# Tuning an antibody Fv against a DUF3791 domain-containing protein

The target is a DUF3791 domain-containing protein from the Terrabacteria group.

Target sequence: MTELEHRQIDFSVFVLYRLAERWNKSVPETYRILDKADALDGYLIPGYDMLHTLGSEYLINDVTDYVRDHGALV

Starting Fv, with each chain numbered sequentially: VH: QVQLQQSGPRLVRPSQTLSLTCAISGDSVSNSDSLWNWIRQSPSRGLEWLGYTFYRGKWRNDYAVSVKSRITVNPDTSRNQFTLQLNSVTPEDTALYYCARRGTNGYFDYWGQGTLVTVSS VL: QSALTQPASVSGSPGQSITISCTGTSSDSYSMNYVSWYQQHPDKAPKVLLYYVSERVSGVSSRFSGSKSGNTASLTISGLQAEDQADYHCSSPDDEEATVFGGGTKLTVL

The predicted pose of the binder on its target:
Amino acid sequence: MTELEHRQIDFSVFVLYRLAERWNKSVPETYRILDKADALDGYLIPGYDMLHTLGSEYLINDVTDYVRDHGALV
Amino acid sequence: QVQLQQSGPRLVRPSQTLSLTCAISGDSVSNSDSLWNWIRQSPSRGLEWLGYTFYRGKWRNDYAVSVKSRITVNPDTSRNQFTLQLNSVTPEDTALYYCARRGTNGYFDYWGQGTLVTVSS
Amino acid sequence: QSALTQPASVSGSPGQSITISCTGTSSDSYSMNYVSWYQQHPDKAPKVLLYYVSERVSGVSSRFSGSKSGNTASLTISGLQAEDQADYHCSSPDDEEATVFGGGTKLTVL
């Protein structure tokens, strides 16, 4: 696993846990919502270079908007 | 090579709006890999990030809590520059103001030359 | 408020090593994975040395190194030289803002 891939995974895990807190849902349920919207491979990973530079509150709101645009009820 | 050239007044009266401009060469203000920031420095507060603008599908902004009600950072694509407007200034806004680019590695790699702004009657 | 605490000053003799600390006030250590360090000489803009805690910017001397333990990041300067006399600032994102800076540390080379 490359250093970039490791950072991308750590970033995605960070986002997952913060979203679970924000949405008041379990981590597995939060993961299913992200997966259904293709948010991991379709958004967080490809956008890592820019997204990881954002403040936590802004980032969590941005990902929430992304999954809502893809049909999630959160 | 990226260069940032600042311009704007050095003296502003209390209650007025501080306006500064940062002209960019060697990059585009609309480059989606670049965040365009304002940072100020004073002896009492040290370095203080104020806010940014950047383009990712649309123009996006974020601002420091301490100035959020008074600050606007705007791009100008036609002149390849970005501006700071800070409303209702007080002497506590006296500082050395920098514009700075933040790249994808998350650090500020290019800085303007600095503009010392004094807020005084 | 500053979310990052640095000592106001440190000193060392030429050839010695010194360490400057940067401690976050957040319980979330994730933000501390993105600490950057800046060197600032008088009348000049800050210049980045390290990012991601320990990654050196291209062209920065290997005398500068970084590490992190828990909520505290550290900049270590080995083989101190007179030109290292400067202010040093850490930065990281936090929960509310894209970037916060530490209060800065004045390094004196005696």

All structures and binding outcomes here are computational estimates, and none has been measured.

## 1. Heavy G106A

The swap adds a methyl group to heavy G106 in CDR-H3. The starting design, our incumbent, cannot be placed reliably on the target, so the glycine has no contacts to report.

Alanine is predicted to be harmless, with no real gain. The mutant's placement is just as uncertain, which leaves little to say about the chemistry. Glycine stays.

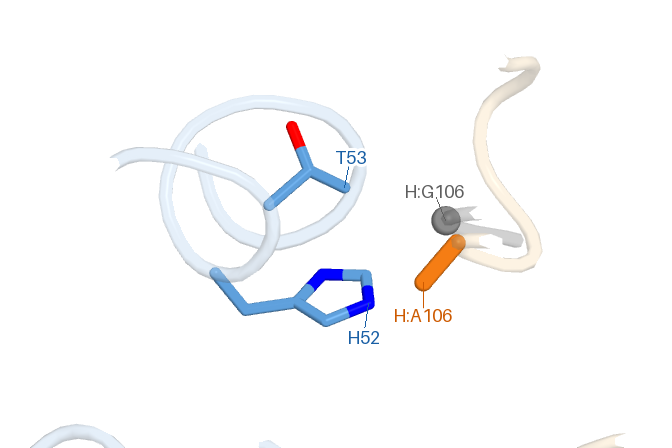
Heavy G106A is shown with the old residue in gray, the new side chain in orange, and target H52 and T53 in blue. These views use one predicted model apiece and draw its polar contacts as dashes; the text goes by what most predictions agree on, which may be fewer bonds.

## 2. Heavy R60Y

Heavy R60 in CDR-H2 trades its long, positive side chain for a neutral aromatic one. With the incumbent's position unsettled, the arginine has no identifiable partners.

This swap is predicted to be harmful and is dropped. The mutant has no dependable binding geometry either, so contacts cannot explain the result.

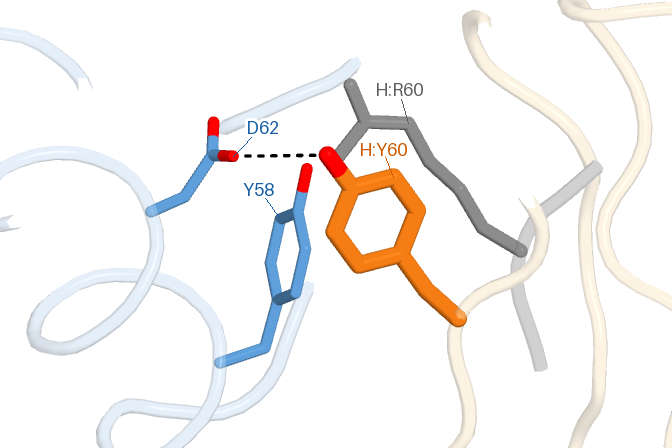
Heavy R60Y appears with target Y58 and D62.

## 3. Heavy R56F

Another CDR-H2 arginine, heavy R56, becomes phenylalanine. Again, the incumbent is too uncertainly placed to say what the old residue touches.

The prediction is that this is greatly helpful, and the mutant becomes the incumbent. The Fv now takes up a defined position, with heavy F56 resting against target M50 and L51. Both are hydrophobic, so a nonpolar ring probably suits them much better than a charged group that is costly to pull out of water.

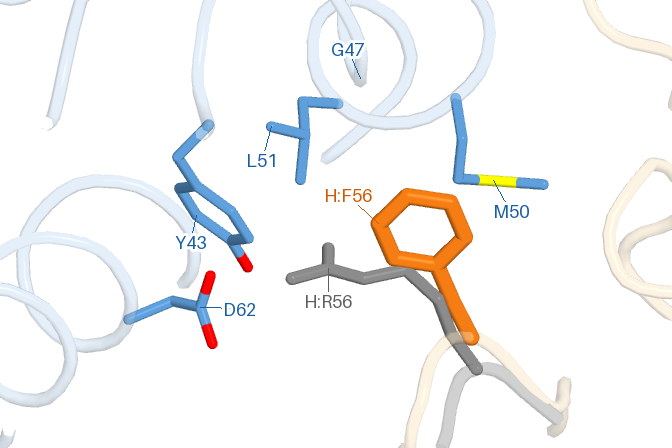
Heavy R56F is drawn with target Y43, G47, M50, L51 and D62.

## 4. Heavy F56D

Aspartate, short and negative, replaces the heavy F56 ring that lies against target M50 and L51.

The change is predicted to be harmful. Heavy D56 makes no consistent contact with the target. Residues of both charges have now fared worse than phenylalanine, which suggests that the patch calls for nonpolar surface. The incumbent keeps its ring.

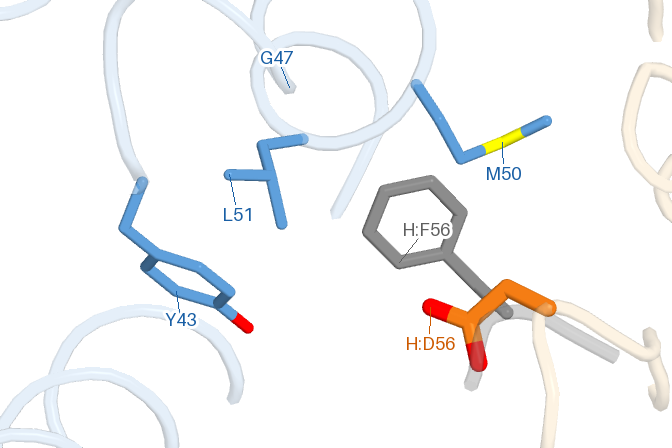
Heavy F56D is shown alongside target Y43, G47, M50 and L51.

## 5. Light Y30L

Light Y30, in CDR-L1, nestles against two aromatic target residues, F11 and F14. This mutant puts leucine in its place.

Leucine is predicted to be severely harmful, so tyrosine stays. Light L30 still meets target F14 but loses F11. The effects reach the other chain too: heavy F56 leaves target M50 and L51 for G47, and heavy R60 loses its hydrogen bond to target Y58. A plausible reading is that a broad ring spans both target phenylalanines and helps set the angle of the whole Fv.

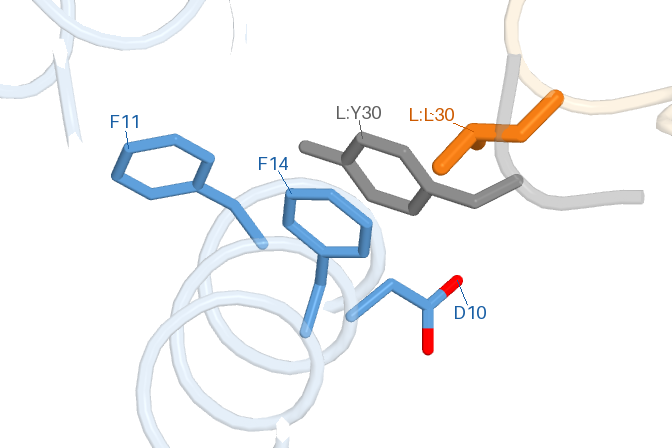
Light Y30L appears with target D10, F11 and F14.

## 6. Heavy F56L

Back in CDR-H2, leucine replaces heavy F56, the partner of target M50 and L51. The side chain remains hydrophobic but is smaller and branched.

This is predicted to be very harmful. Heavy L56 only grazes those two target residues. Hydrophobicity alone seems insufficient, and the reach and flat face of the ring probably matter. Phenylalanine is retained.

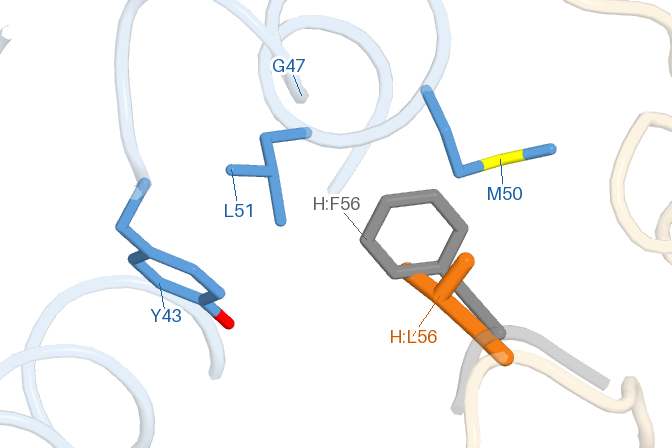
Heavy F56L is drawn with target Y43, G47, M50 and L51.

## 7. Heavy R60K

In the incumbent, heavy R60 hydrogen-bonds to target Y43 and Y58, lies along that same Y58, and forms a salt bridge with target D62. The swap exchanges it for lysine, also positive.

Lysine is predicted to be harmful and is not kept. It preserves the salt bridge, the packing and the bond to target Y43, but the hydrogen bond to target Y58 disappears. Arginine's wide guanidinium group can likely serve all three partners at once more easily than a single amino group can.

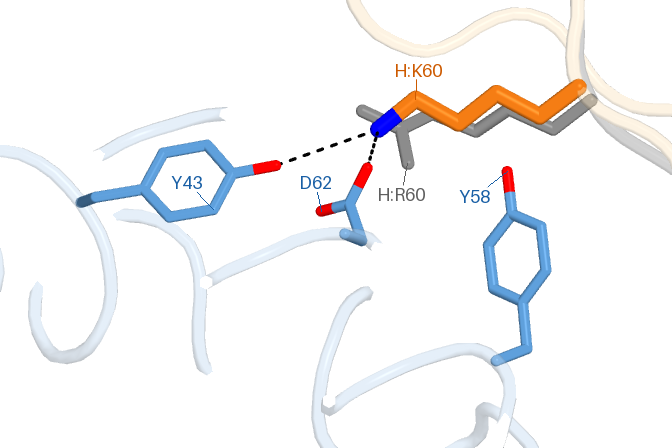
Heavy R60K is shown with target Y43, Y58 and D62.

## 8. Heavy G106E

Heavy G106 in CDR-H3 makes only a glancing contact with target T53. Glutamate adds both length and a negative charge there.

The predicted effect is strongly harmful, and the Fv no longer settles reliably on the target. The loop may lack room for glutamate, tolerate its charge poorly, or depend on glycine's flexibility. Without a trustworthy geometry, these possibilities cannot be separated. The incumbent is unchanged.

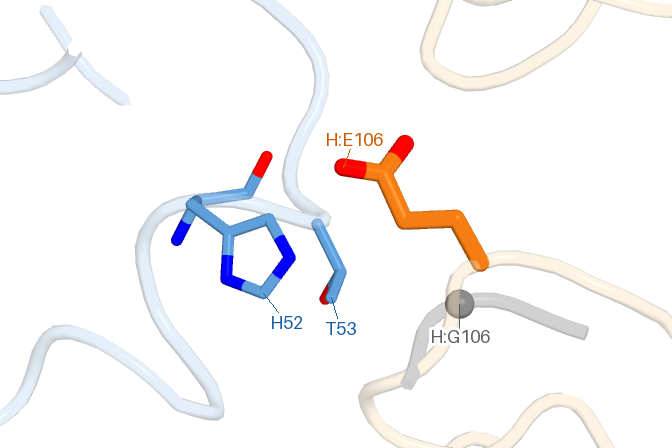
Heavy G106E appears beside target H52 and T53.

## 9. Heavy R60Y

The swap from mutant 2 returns, now on a design carrying heavy F56. Here heavy R60 engages target Y43, Y58 and D62.

Tyrosine is predicted to be highly harmful and is rejected. The mutant has no well-defined placement, so its contacts cannot be read. Tyrosine cannot form the salt bridge, and its rigid ring probably cannot reproduce arginine's hydrogen bonds. The penalty may be larger than in mutant 2 because there is now an organized interface to lose.

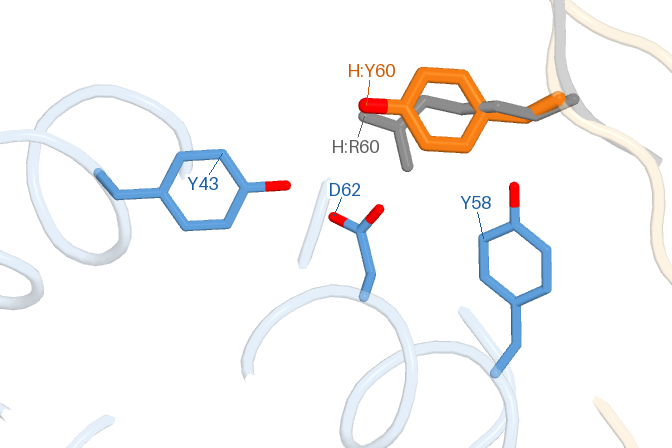
Heavy R60Y is drawn with target Y43, Y58 and D62.

## 10. Light E97T

Light E97 in CDR-L3 just brushes target G55. It becomes threonine, which is shorter and uncharged.

The swap is predicted to be harmless but offers no clear advantage, so glutamate stays. Light T97 has the same faint contact, while light D95 gains a hydrogen bond to target S56 involving the backbone. That extra bond brings no evident benefit, and the side chain at light 97 seems to matter little.

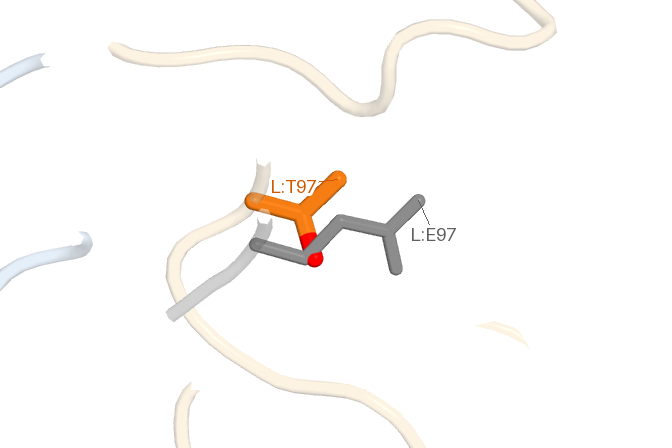
Light E97T is shown with no target residue close enough to draw.

## 11. Light D94G

Also in CDR-L3, light D94 has only slight contact with target S56. Glycine removes its side chain altogether.

This one is predicted to be helpful, and it joins heavy R56F in the incumbent. Light G94 forms a backbone-to-backbone hydrogen bond with target S56, although a salt bridge between light E55 and target R7 is lost elsewhere. Glycine's small size and freedom of movement probably let the two main chains pair up, apparently outweighing that loss.

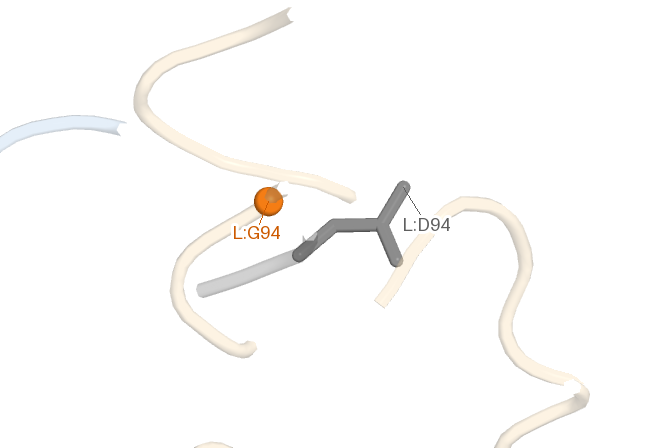
Light D94G appears alone, as no target residue is near enough to include.

## 12. Light G94H

Histidine now replaces light G94, whose backbone is hydrogen-bonded to that of target S56.

The mutant's swap is predicted to be harmful. The bond is gone, and light H94 merely skims target G55 and S56. Neither aspartate nor histidine supports the pairing, which fits the idea that a side chain here hinders the loop's approach. Glycine is carried forward.

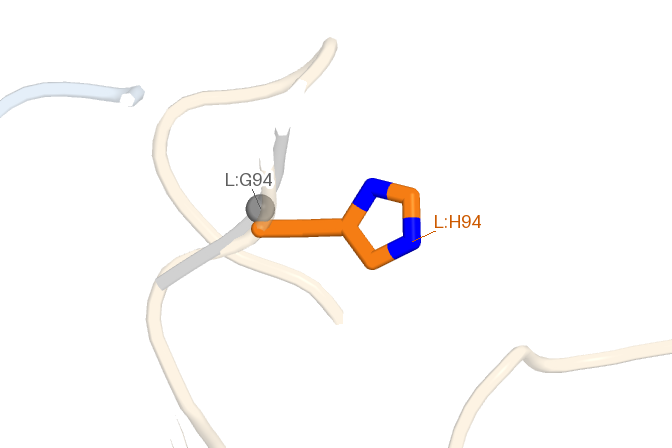
Light G94H is pictured with no target residue in drawing range.

## 13. Heavy T104I

Heavy T104 in CDR-H3 sits against target D49 and has a backbone hydrogen bond with target H52. Isoleucine is branched like threonine but has no hydroxyl.

The outcome is predicted to be harmless, about level with the incumbent, which keeps threonine. Heavy I104 holds on to target D49 but lacks the hydrogen bond. That bond may be worth little, or the larger nonpolar side chain may make up for it.

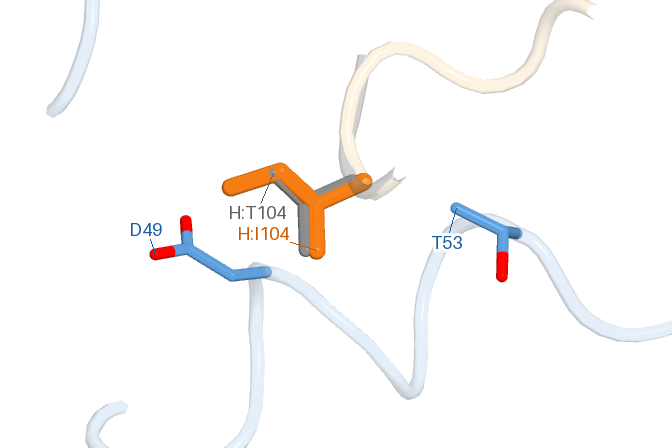
Heavy T104I is shown with target D49 and T53.

## 14. Heavy S32T

In CDR-H1, heavy S32 lies at the very edge of contact with target M50. Threonine adds one methyl group.

The addition is predicted to be harmless, with no gain to carry forward. Heavy T32 reaches target M50 just as marginally, so the methyl seems to find nothing useful to fill.

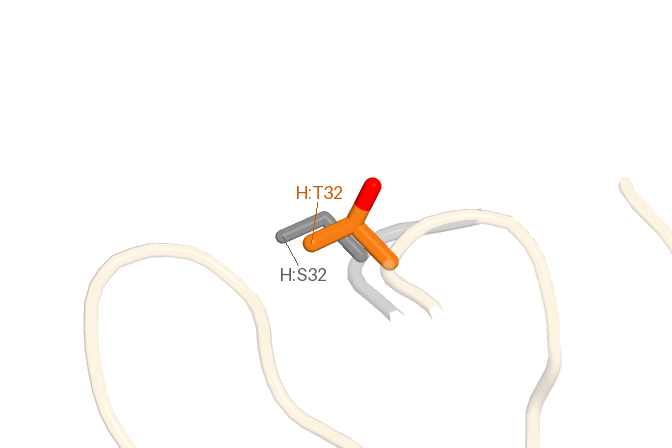
Heavy S32T is drawn without target residues, none being close enough.

## 15. Heavy R60L

Nonpolar leucine takes the place of heavy R60, which hydrogen-bonds to target Y43 and Y58 and pairs with the charge of target D62.

It is predicted to be severely harmful, and the Fv loses its defined position. Leucine's side chain can supply neither hydrogen bonds nor a salt bridge. Lysine, which keeps part of the network, costs less than leucine or tyrosine on a well-placed Fv, so these polar interactions probably matter most here. Arginine stays.

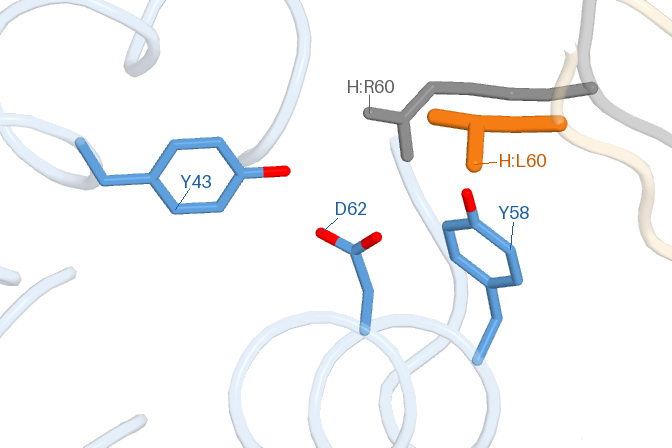
Heavy R60L appears with target Y43, Y58 and D62.

## 16. Light A98G

Light A98 in CDR-L3 is in faint contact with target T53 and G55. Glycine takes away its methyl group.

The removal is predicted to be helpful, and this mutant takes over as the incumbent. Light G98 now brushes target L54 as well as T53 and G55. So small a change in contacts does not really explain the gain, though a more flexible loop might fit this stretch of the target more easily.

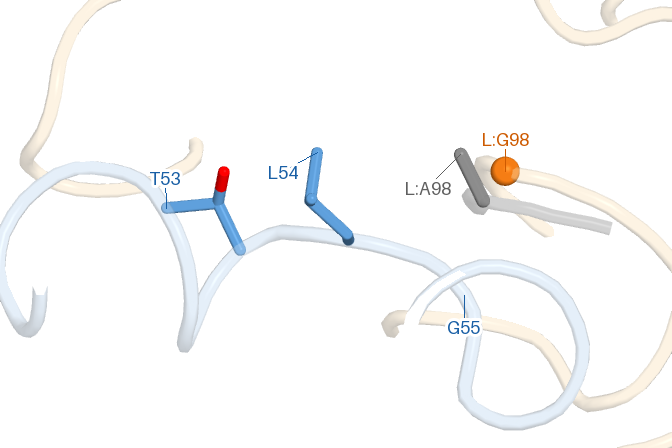
Light A98G is shown with target T53, L54 and G55.

## 17. Heavy D33S

Heavy D33 in CDR-H1 only just reaches target M50. Serine keeps the position small and polar while removing its charge.

Serine is predicted to be harmless and no better, so aspartate remains. The marginal contact with target M50 is unchanged. Like its neighbor heavy S32, this residue appears to be peripheral.

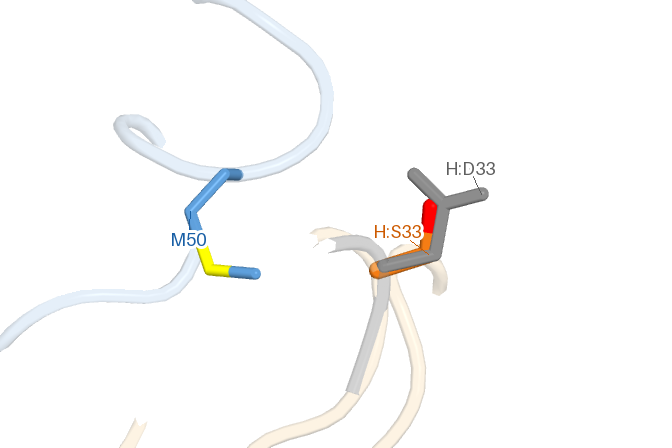
Heavy D33S is drawn with target M50.

## 18. Light Y30F

In the current incumbent, light Y30 rests against target D10, F11 and F14. Phenylalanine removes only its hydroxyl.

Losing that group is predicted to be harmless, and with no clear gain the incumbent stands. Light F30 keeps all three contacts. Set beside the large penalty for leucine, this suggests that the aromatic ring does the work.

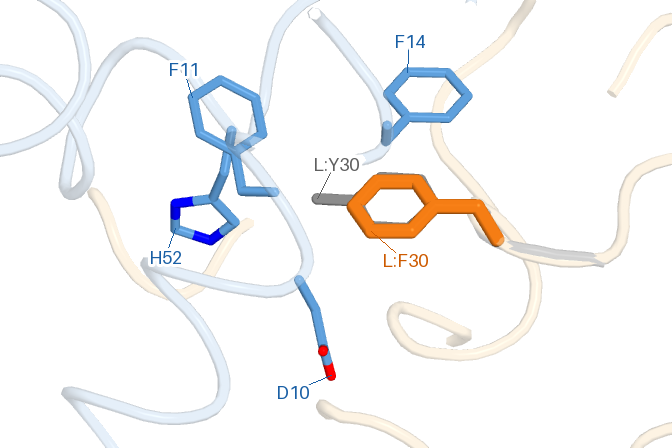
Light Y30F appears with target D10, F11, F14 and H52.

## The best design and what the target wants

The best design is mutant 16, which combines heavy R56F with light D94G/A98G. It is predicted to bind far better than the start and has a confidently modelled interface.

Final sequence: VH: QVQLQQSGPRLVRPSQTLSLTCAISGDSVSNSDSLWNWIRQSPSRGLEWLGYTFYFGKWRNDYAVSVKSRITVNPDTSRNQFTLQLNSVTPEDTALYYCARRGTNGYFDYWGQGTLVTVSS VL: QSALTQPASVSGSPGQSITISCTGTSSDSYSMNYVSWYQQHPDKAPKVLLYYVSERVSGVSSRFSGSKSGNTASLTISGLQAEDQADYHCSSPGDEEGTVFGGGTKLTVL

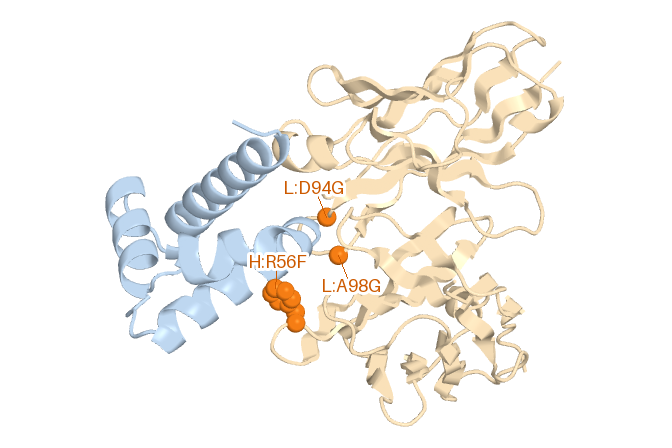
The whole final complex is shown with the target in pale blue, the binder in pale orange, and the side chains that differ from the start as orange spheres.

The predictions favor aromatic rings at two hydrophobic patches. Phenylalanine at heavy 56 covers target G47, M50 and L51, while tyrosine or phenylalanine at light 30 covers target F11 and F14, along with D10. They also favor arginine at heavy 60, where it links target Y43, Y58 and D62.

In CDR-L3, glycine is favored at light 94 and 98. This loop engages largely through its main chain, with light G94 bonding to the backbone of target S56, and light D95 to the backbones of target S56 and E57.

Several positions that are never varied complete the modelled interface, so their preferences remain open. Heavy L35 and F54 meet target M50, heavy D62 lies against target Y58, and heavy R102 bonds to the backbone of target T53. Light Y34 engages target Y48 and H52, and light Y52 engages target R7 and H52.

The predictions argue against leucine at either aromatic anchor, a charge at heavy 56, replacing heavy R60 even with lysine, glutamate at heavy 106, and aspartate or histidine at light 94. Heavy 32, 33 and 104 and light 97 each tolerate the one swap tried, with no expected gain in binding.